Client: The target is a DUF1993 domain-containing protein from Alphaproteobacteria, possibly a single domain of it: MIENPNFDDVPISSIEHYLDQSGKLLEIVTQRPDAADLLAVQLAPDTFDTGFHLAVAIQFAARAVCIPGGATVPEIIEPYSITSLHALHREVLEALDNAPSIHWTSKVSHVAGNAHLTQTTADYVLRFAFPNMLFHLSQAYAGLRLSGLPIGKADFDGLHEY

The starting design is an 81-residue minibinder: GFLSDEEIEEIVDEEIEKAIERFEENGNEDLKPNVEKNRDEVRRRFIKALRRLNEQSGDPEELLEEFKAVSFRIILSAAYI

Here is the predicted structure of the unmutated complex.
């Protein structure tokens, strides 16, 4: 018996994929003797730095998967460090593994800046949480590129080859 | 650490006001209500961060400088994320 494709798994596996990619970027930074300086780079004054963008991206994976079922999202600890970013990454992996099953039609109420939003879980994950994860991951990637790290599209998405 | 728990809370209460002022001065006046709605959570995060810096630091000047950077990130996160 051929089972129907389980499209419900695609959003979760996509989030897991980019959580893995964030871990690979974190490993590249970790290997550098100037890791703390790389994390401190800001693309513009008075914005998040590279390290905090990476932390927020990692946390958004947990926000996407855990919040709809009422599970706790790991906290970003300040001051952050290479060590705390690795700890956050492990905590988020664990949180995803332990997250309740997703009910895509259930409602999520949350706040985004000034907006008070109520969305279906599908809309929350696909329109809000996952795009925000990718936004922050892209900003972290850009900070590392600005700093001169020899990373490219393949390091971001794990799909391109050159 | 150089700071008692009482000194940490005093520094945090003073820094919250300064960090909000800096946030508004950077063109974010319209987002001040978001920070105020989250003020208890911001305060808890400021306390945790300063307590952690106090445990790590051997230099009071470095501690306070790092706390300003941390405070900025916490405020910005409360306003935008």
């Amino acid at each position: 018996m051929i089972e129907n494709p389980n499209f419900d798994d695609v959003p979760i596996s996509s989030i897991e994929h980019y959580l893995d990619q964030s871990g690979k970027l974190l490993e590249i930074v970790t290997q550098r003797p100037d890791a703390a300086d790389l994390l401190a780079v800001q693309l513009a004054p008075d914005t998040f730095d590279t390290g905090f963008h990476l932390a927020v991206a990692i946390q958004f994976a947990a926000r996407a998967v855990c919040i709809p079922g009422g599970a706790t999202v790991p906290e970003i600890i300040e001051p952050y460090s290479i060590t705390s970013l690795h700890a956050l990454h492990r905590e988020v992996l664990e949180a995803l593994d332990n997250a309740p099953s997703i009910h895509w039609t259930s409602k999520v109420s949350h706040v985004a800046g000034n907006a008070h939003l109520t969305q279906t879980t599908a809309d929350y994950v696909l329109r809000f949480a996952f795009p925000n994860m990718l936004f922050h991951l892209s900003q972290a990637y850009a900070g590392l590129r600005l700093s001169g790290l020899p990373i490219g599209k393949a390091d971001f998405d794990g799909l391109h080859e050159y | 650490g150089f700071l008692s728990d009482e000194e940490i809370e005093e520094i945090v209460d003073e820094e919250i006001e300064k960090a909000i002022e800096r946030f508004e001065e950077n063109g974010n006046e319209d987002l001040k209500p978001n920070v105020e709605k989250n003020r208890d959570e911001v305060r808890r995060r400021f306390i945790k961060a300063l307590r952690r810096l106090n445990e790590q630091s051997g230099d009071p000047e470095e501690l306070l400088e790092e706390f300003k950077a941390v405070s900025f990130r916490i405020i910005l996160s409360a306003a935008y994320i």

How does it sit?

Consultant: The structures, and every verdict on whether binding rises, falls or holds, are computed rather than measured. On the binder's third helix, Arg73 forms salt bridges with target Asp49 and Glu78, while Phe72, Leu76 and Ser77 lie along target Asp46, Thr47, Phe48 and Phe52. Terminal Ile81 meets target Phe48, Val56 and Phe60. The second helix follows the target's Ile77–Pro79 loop and also reaches its Gly113, Asn114 and His116. From the first helix, Asn26 hydrogen-bonds to target Asp46.

Client: What happens to binding in a trial of R45Q with R73Y?

Consultant: Predicted binding deteriorates sharply, with no reliable placement on the target. Binder Arg45 only grazes target Glu75 and Ile76, but Arg73 pairs with target Asp49 and Glu78 and rests against Phe52 and Tyr80. Tyrosine lacks its charge, which is the likelier problem.

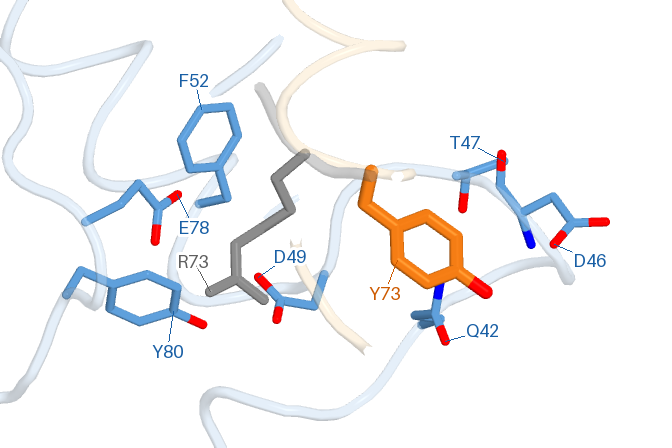
R73Y, overlaid on the earlier pose near target Asp49, Phe52 and Glu78, with the old side chain gray, the new one orange and target residues blue. Throughout, dashed lines are the polar contacts of just the one model drawn; the text follows the consensus of the predictions, so the two can differ.

Client: Is L53V with I81S enhancing, neutral or detrimental?

Consultant: Strongly detrimental, by prediction, and the docking becomes uncertain. Valine shortens the side chain touching target Pro79, and serine puts a small polar group where isoleucine meets target Phe48, Val56 and Phe60. Either could cost hydrophobic contact.

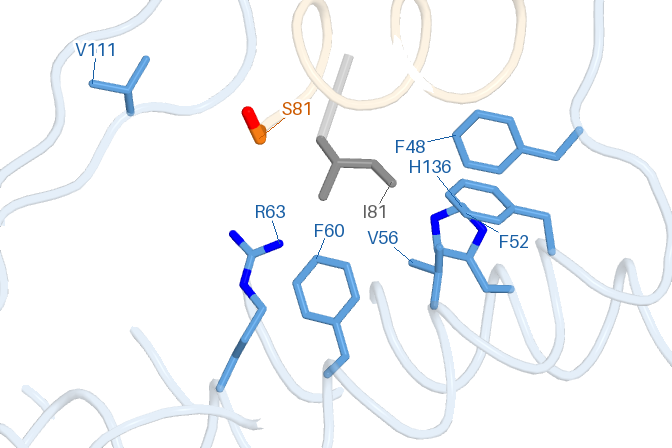
I81S beside target Phe48, Val56 and Phe60.

Client: How does N26R with R52M compare with the start?

Consultant: It is expected to underperform badly, with no dependable binding mode. Binder Asn26 hydrogen-bonds to target Asp46, and second-helix Arg52 lies against target Ile77 and Pro79. Arginine near aspartate and methionine near nonpolar groups both sound reasonable, so the contacts offer no clear explanation.

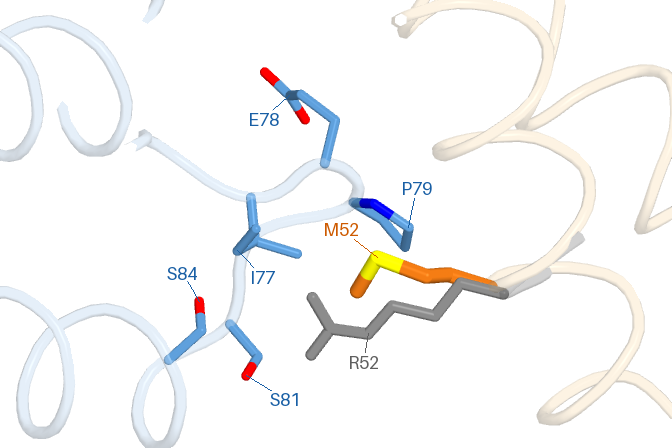
R52M, overlaid on the earlier pose near target Ile77, Glu78 and Pro79.

Client: Up, down or flat after R45M with F72V?

Consultant: Far down in the prediction, without a settled pose. Methionine removes a charge near target Glu75. Valine gives up the ring lying against target Asp46 and Thr47, and its branched shape suits a helix less well. Their effects can't be separated.

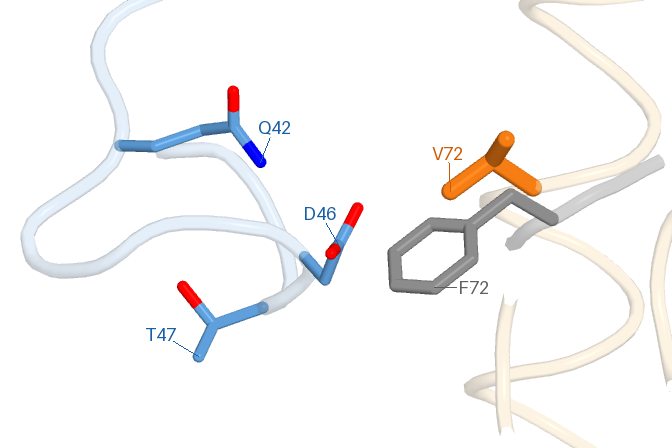
F72V beside target Gln42, Asp46 and Thr47.

Client: What becomes of binding with V70S and R73M?

Consultant: Modelled binding worsens greatly, and the binder's position is unclear. Serine offers less nonpolar surface than Val70 does to target Glu78 and Pro79. Methionine keeps much of Arg73's length but cannot form its salt bridges, which may matter between acidic residues.

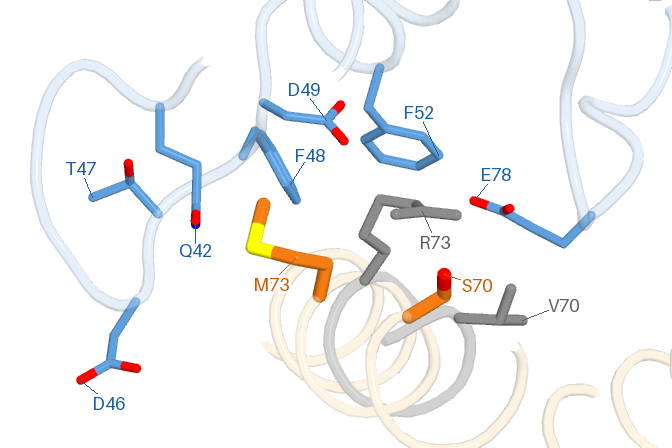
R73M and V70S, overlaid on the earlier pose near target Asp49, Phe52 and Glu78.

Client: How would you classify P60L with S77Y?

Consultant: Strongly enhancing, by prediction, so both mutations enter the current lead. Binder Ser77 touches only target Phe52. Tyrosine reaches target Phe52, Val56 and Gln59 and hydrogen-bonds to Gln59 and Arg63, its ring and hydroxyl suiting a nonpolar patch with a polar rim. Meanwhile, binder Asn34 stops packing against target Gly113, and Phe72 leaves target Thr47. Tyrosine plausibly drives the gain, since neither Pro60 nor Leu60 steadily touches the target, though leucine could help the third helix.

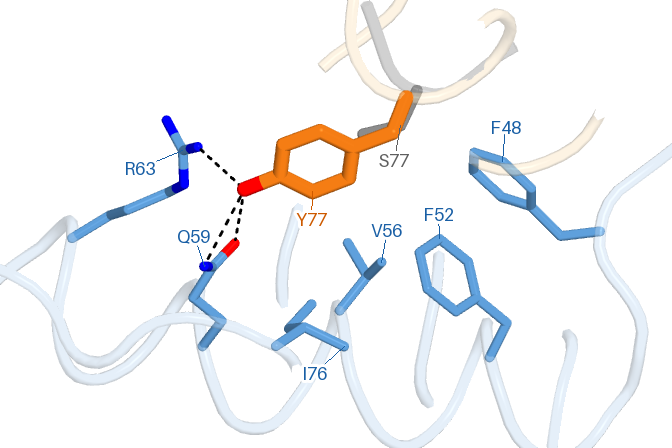
S77Y beside target Phe52, Val56, Gln59 and Arg63.

Client: How does A49Y with E66Q fare against the current lead?

Consultant: It is predicted to fall far short, with no convincing complex. Binder Ala49 sits against target Glu78, where a tyrosine ring may not fit. Glu66 only brushes target Pro79, so crowding at position 49 is the more obvious suspect.

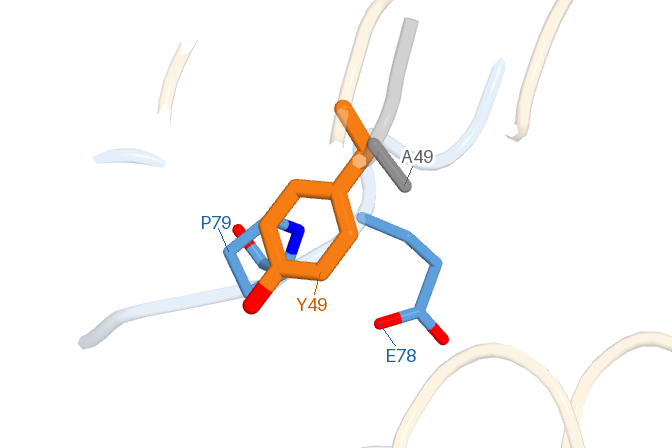
A49Y, overlaid on the earlier pose near target Glu78 and Pro79.

Client: Which way does binding go after N34V with F72Q?

Consultant: Up, in the prediction, and this pair joins the current lead. On the second helix, Val34 trades asparagine's hydrogen bond to the target's Gly113 backbone for packing against Gly113 and Asn114, which binder Leu31 stops touching. Gln72 swaps phenylalanine's contact with target Asp46 for glancing ones with Gln42, Pro45, Asp46 and Thr47. Valine may fit its loop more snugly, and glutamine may suit that polar edge, but neither is tested alone.

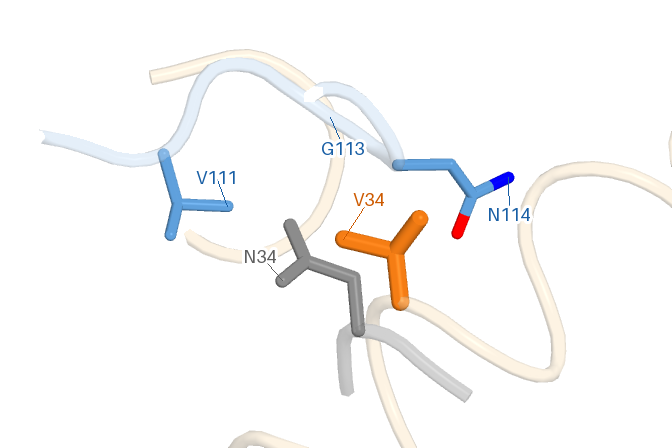
N34V beside target Val111, Gly113 and Asn114.

Client: What do Q56I and L76P do to binding?

Consultant: Predicted binding drops steeply, and no pose is trustworthy. Binder Gln56 hardly reaches target Pro79, whereas Leu76 rests on target Thr47 and Phe48. Proline lacks a backbone NH and may distort the helix carrying Arg73 and Tyr77.

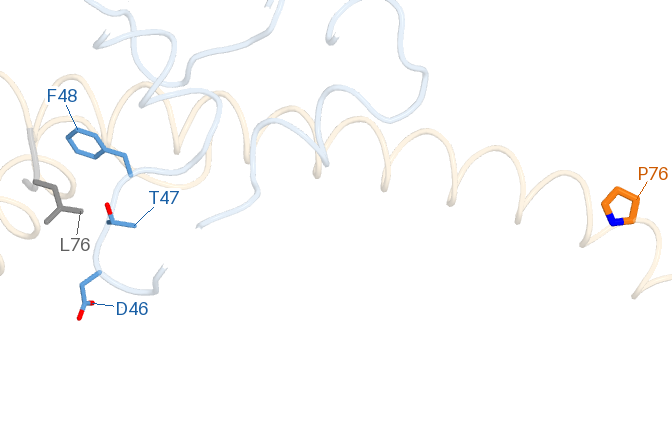
L76P, overlaid on the earlier pose near target Asp46, Thr47 and Phe48.

Client: How do you class a trial of L53V with R73A?

Consultant: Highly detrimental, as computed, with the placement unresolved. Alanine can supply neither Arg73's salt bridges nor its reach to target Phe52 and Tyr80. Valine may also pull back from target Pro79.

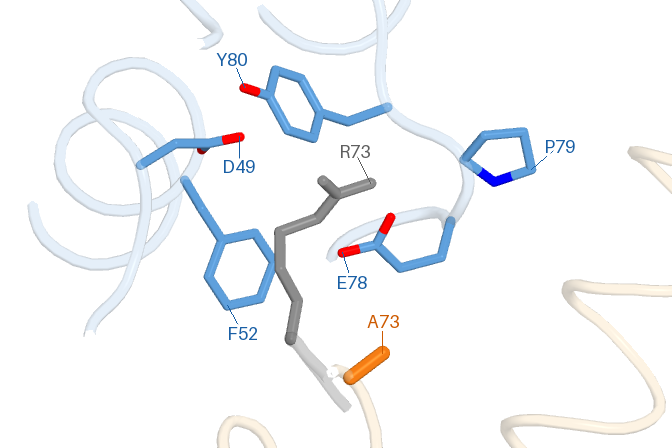
R73A, overlaid on the earlier pose near target Asp49, Phe52, Glu78 and Tyr80.

Client: How does R44Y with Y77R measure up to the current lead?

Consultant: It is expected to do far worse, with no clear docking. Tyr44 cannot keep the second helix's salt bridge to target Glu75. Arg77 removes the ring from target Phe52 and Val56 and could bring positive charge near target Arg63.

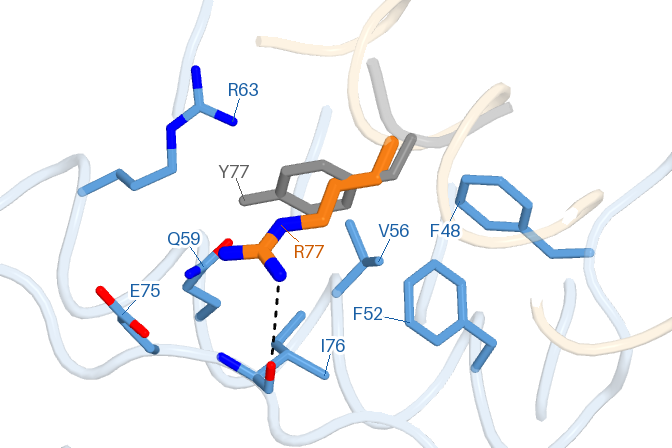
Y77R beside target Phe52, Val56, Gln59 and Arg63.

Client: Up, down or flat for L76A with Y77S?

Consultant: Far down, by prediction. Ala76 keeps target Phe48 but loses Thr47, and Ser77 only skims target Phe52 and Arg63, without tyrosine's hydrogen bonds. Binder Ile81 loses target Phe48 and Val56, and Val34 loses Gly113. Binder Arg73 gains target Phe48, and Ala79 gains a backbone hydrogen bond with target Gly113, but these apparently cannot make up for the thinner packing.

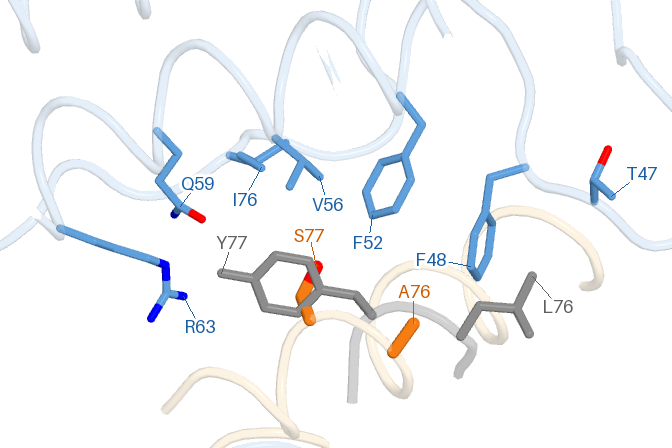
Y77S and L76A beside target Thr47, Phe48, Phe52 and Arg63.

Client: What happens when the binder carries L53F and I81L?

Consultant: Modelled binding deteriorates substantially. Phe53 still touches target Pro79, but Leu81 leaves target Phe48, Val56 and Phe60, merely grazing Arg63, Val111 and Ala112. Binder Val70 loses target Glu78 and Pro79, and Arg45 loses a hydrogen bond to the target's Ile76 backbone. Binder Lys48 gains a salt bridge with target Glu75, and Tyr77 reaches target Ile76. Both mutations stay hydrophobic, so shape seems to matter.

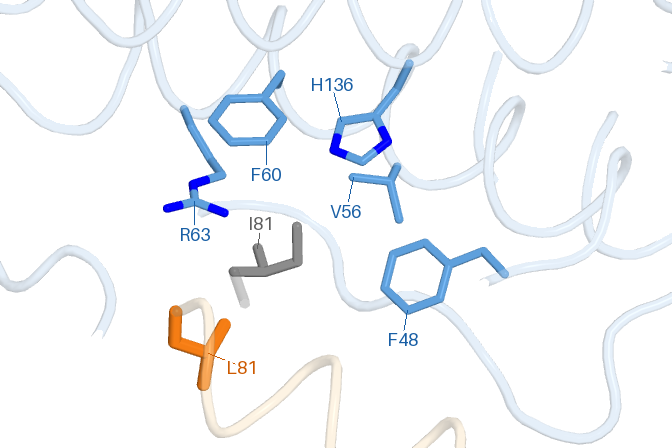
I81L beside target Phe48, Val56, Phe60 and Arg63.

Client: Is V70L with R73W enhancing, neutral or detrimental?

Consultant: The prediction is severely detrimental, with the binding mode in doubt. Leucine adds bulk against target Glu78 and Pro79. Tryptophan could in principle pack with target Phe52 and Tyr80, but it leaves Asp49 and Glu78 without their positive partner.

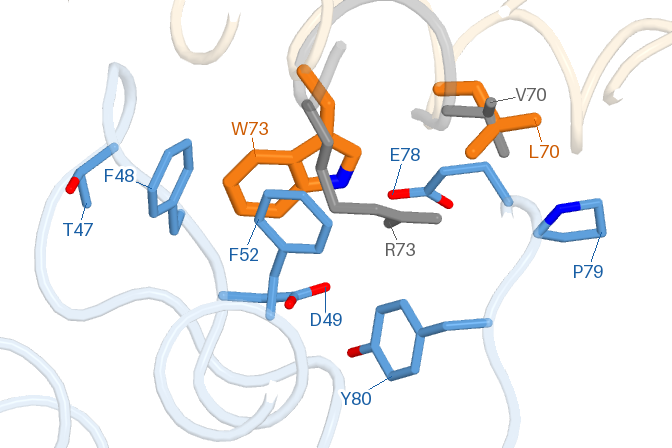
R73W and V70L, overlaid on the earlier pose near target Asp49, Phe52, Glu78 and Pro79.

Client: How does I74V with Y77D compare with the current lead?

Consultant: It is predicted to trail badly and has no stable placement. Valine trims the side chain touching target Glu78. Aspartate might attract target Arg63, but it is short and would put charge where tyrosine covers target Phe52 and Val56.

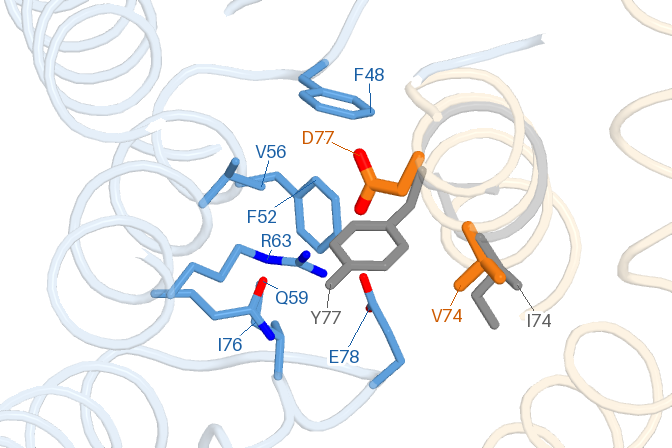
Y77D and I74V, overlaid on the earlier pose near target Phe52, Val56, Arg63 and Glu78.

Client: Where does binding go after L53Y with R73F?

Consultant: Steeply down, as computed, and the pose is unreliable. Tyrosine may crowd target Pro79, while phenylalanine offers no charge to target Asp49 and Glu78.

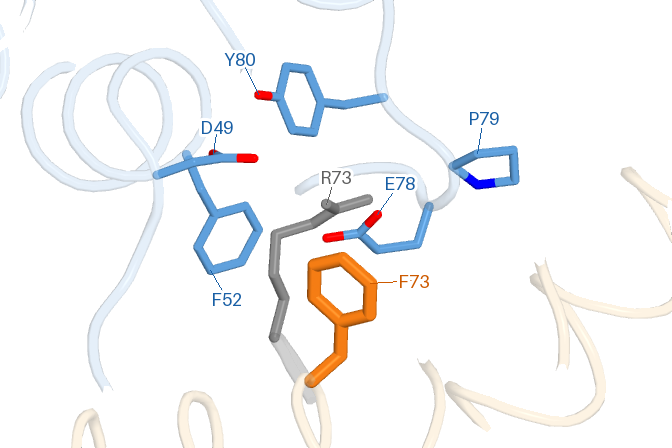
R73F, overlaid on the earlier pose near target Asp49, Phe52, Glu78 and Tyr80.

Client: What happens to binding with R73K and I74R?

Consultant: Predicted binding weakens greatly, with no credible docking. Lysine keeps the charge but lacks arginine's broad, flat tip, which may be needed to bridge target Asp49 and Glu78. Arg74 also replaces a compact nonpolar contact with target Glu78, so charge alone appears insufficient.

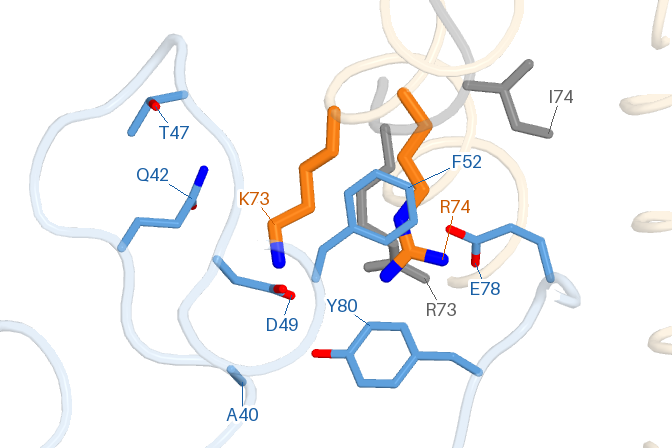
R73K and I74R, overlaid on the earlier pose near target Asp49, Phe52 and Glu78.

Client: Which design comes out best overall?

Consultant: The one carrying N34V, P60L, F72Q and S77Y, predicted to bind far better than the start and with a confidently modelled interface: GFLSDEEIEEIVDEEIEKAIERFEENGNEDLKPVVEKNRDEVRRRFIKALRRLNEQSGDLEELLEEFKAVSQRIILYAAYI

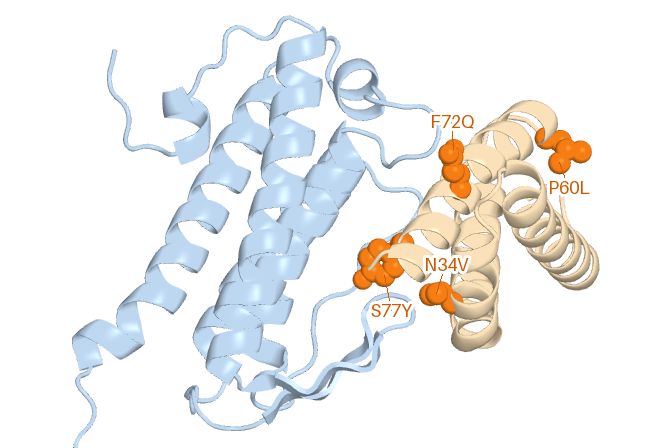
The final complex, with the target pale blue, the binder pale orange and side chains that differ from the start as orange spheres.

Client: What does this target want from a binder?

Consultant: The predictions favor a third helix with arginine at 73 for target Asp49 and Glu78, and tyrosine at 77 to cover target Phe52 and Val56 while bonding to Gln59 and Arg63. They favor leucine at 76 and isoleucine at 81 around target Phe48. Along the target's Glu75–Pro79 loop, they favor the binder's small Ala49, aliphatic Leu53, Val70 and Ile74, and arginines at 44, 45 and 52. Valine at 34, against target Gly113 and Asn114, is favored together with glutamine at 72.

They argue against replacing Arg73, even with lysine, against small or charged residues at 77, proline at 76, rings at 49 or 53, and serine or leucine at 81. Every trial pairs mutations, so each preference at a single position remains an inference.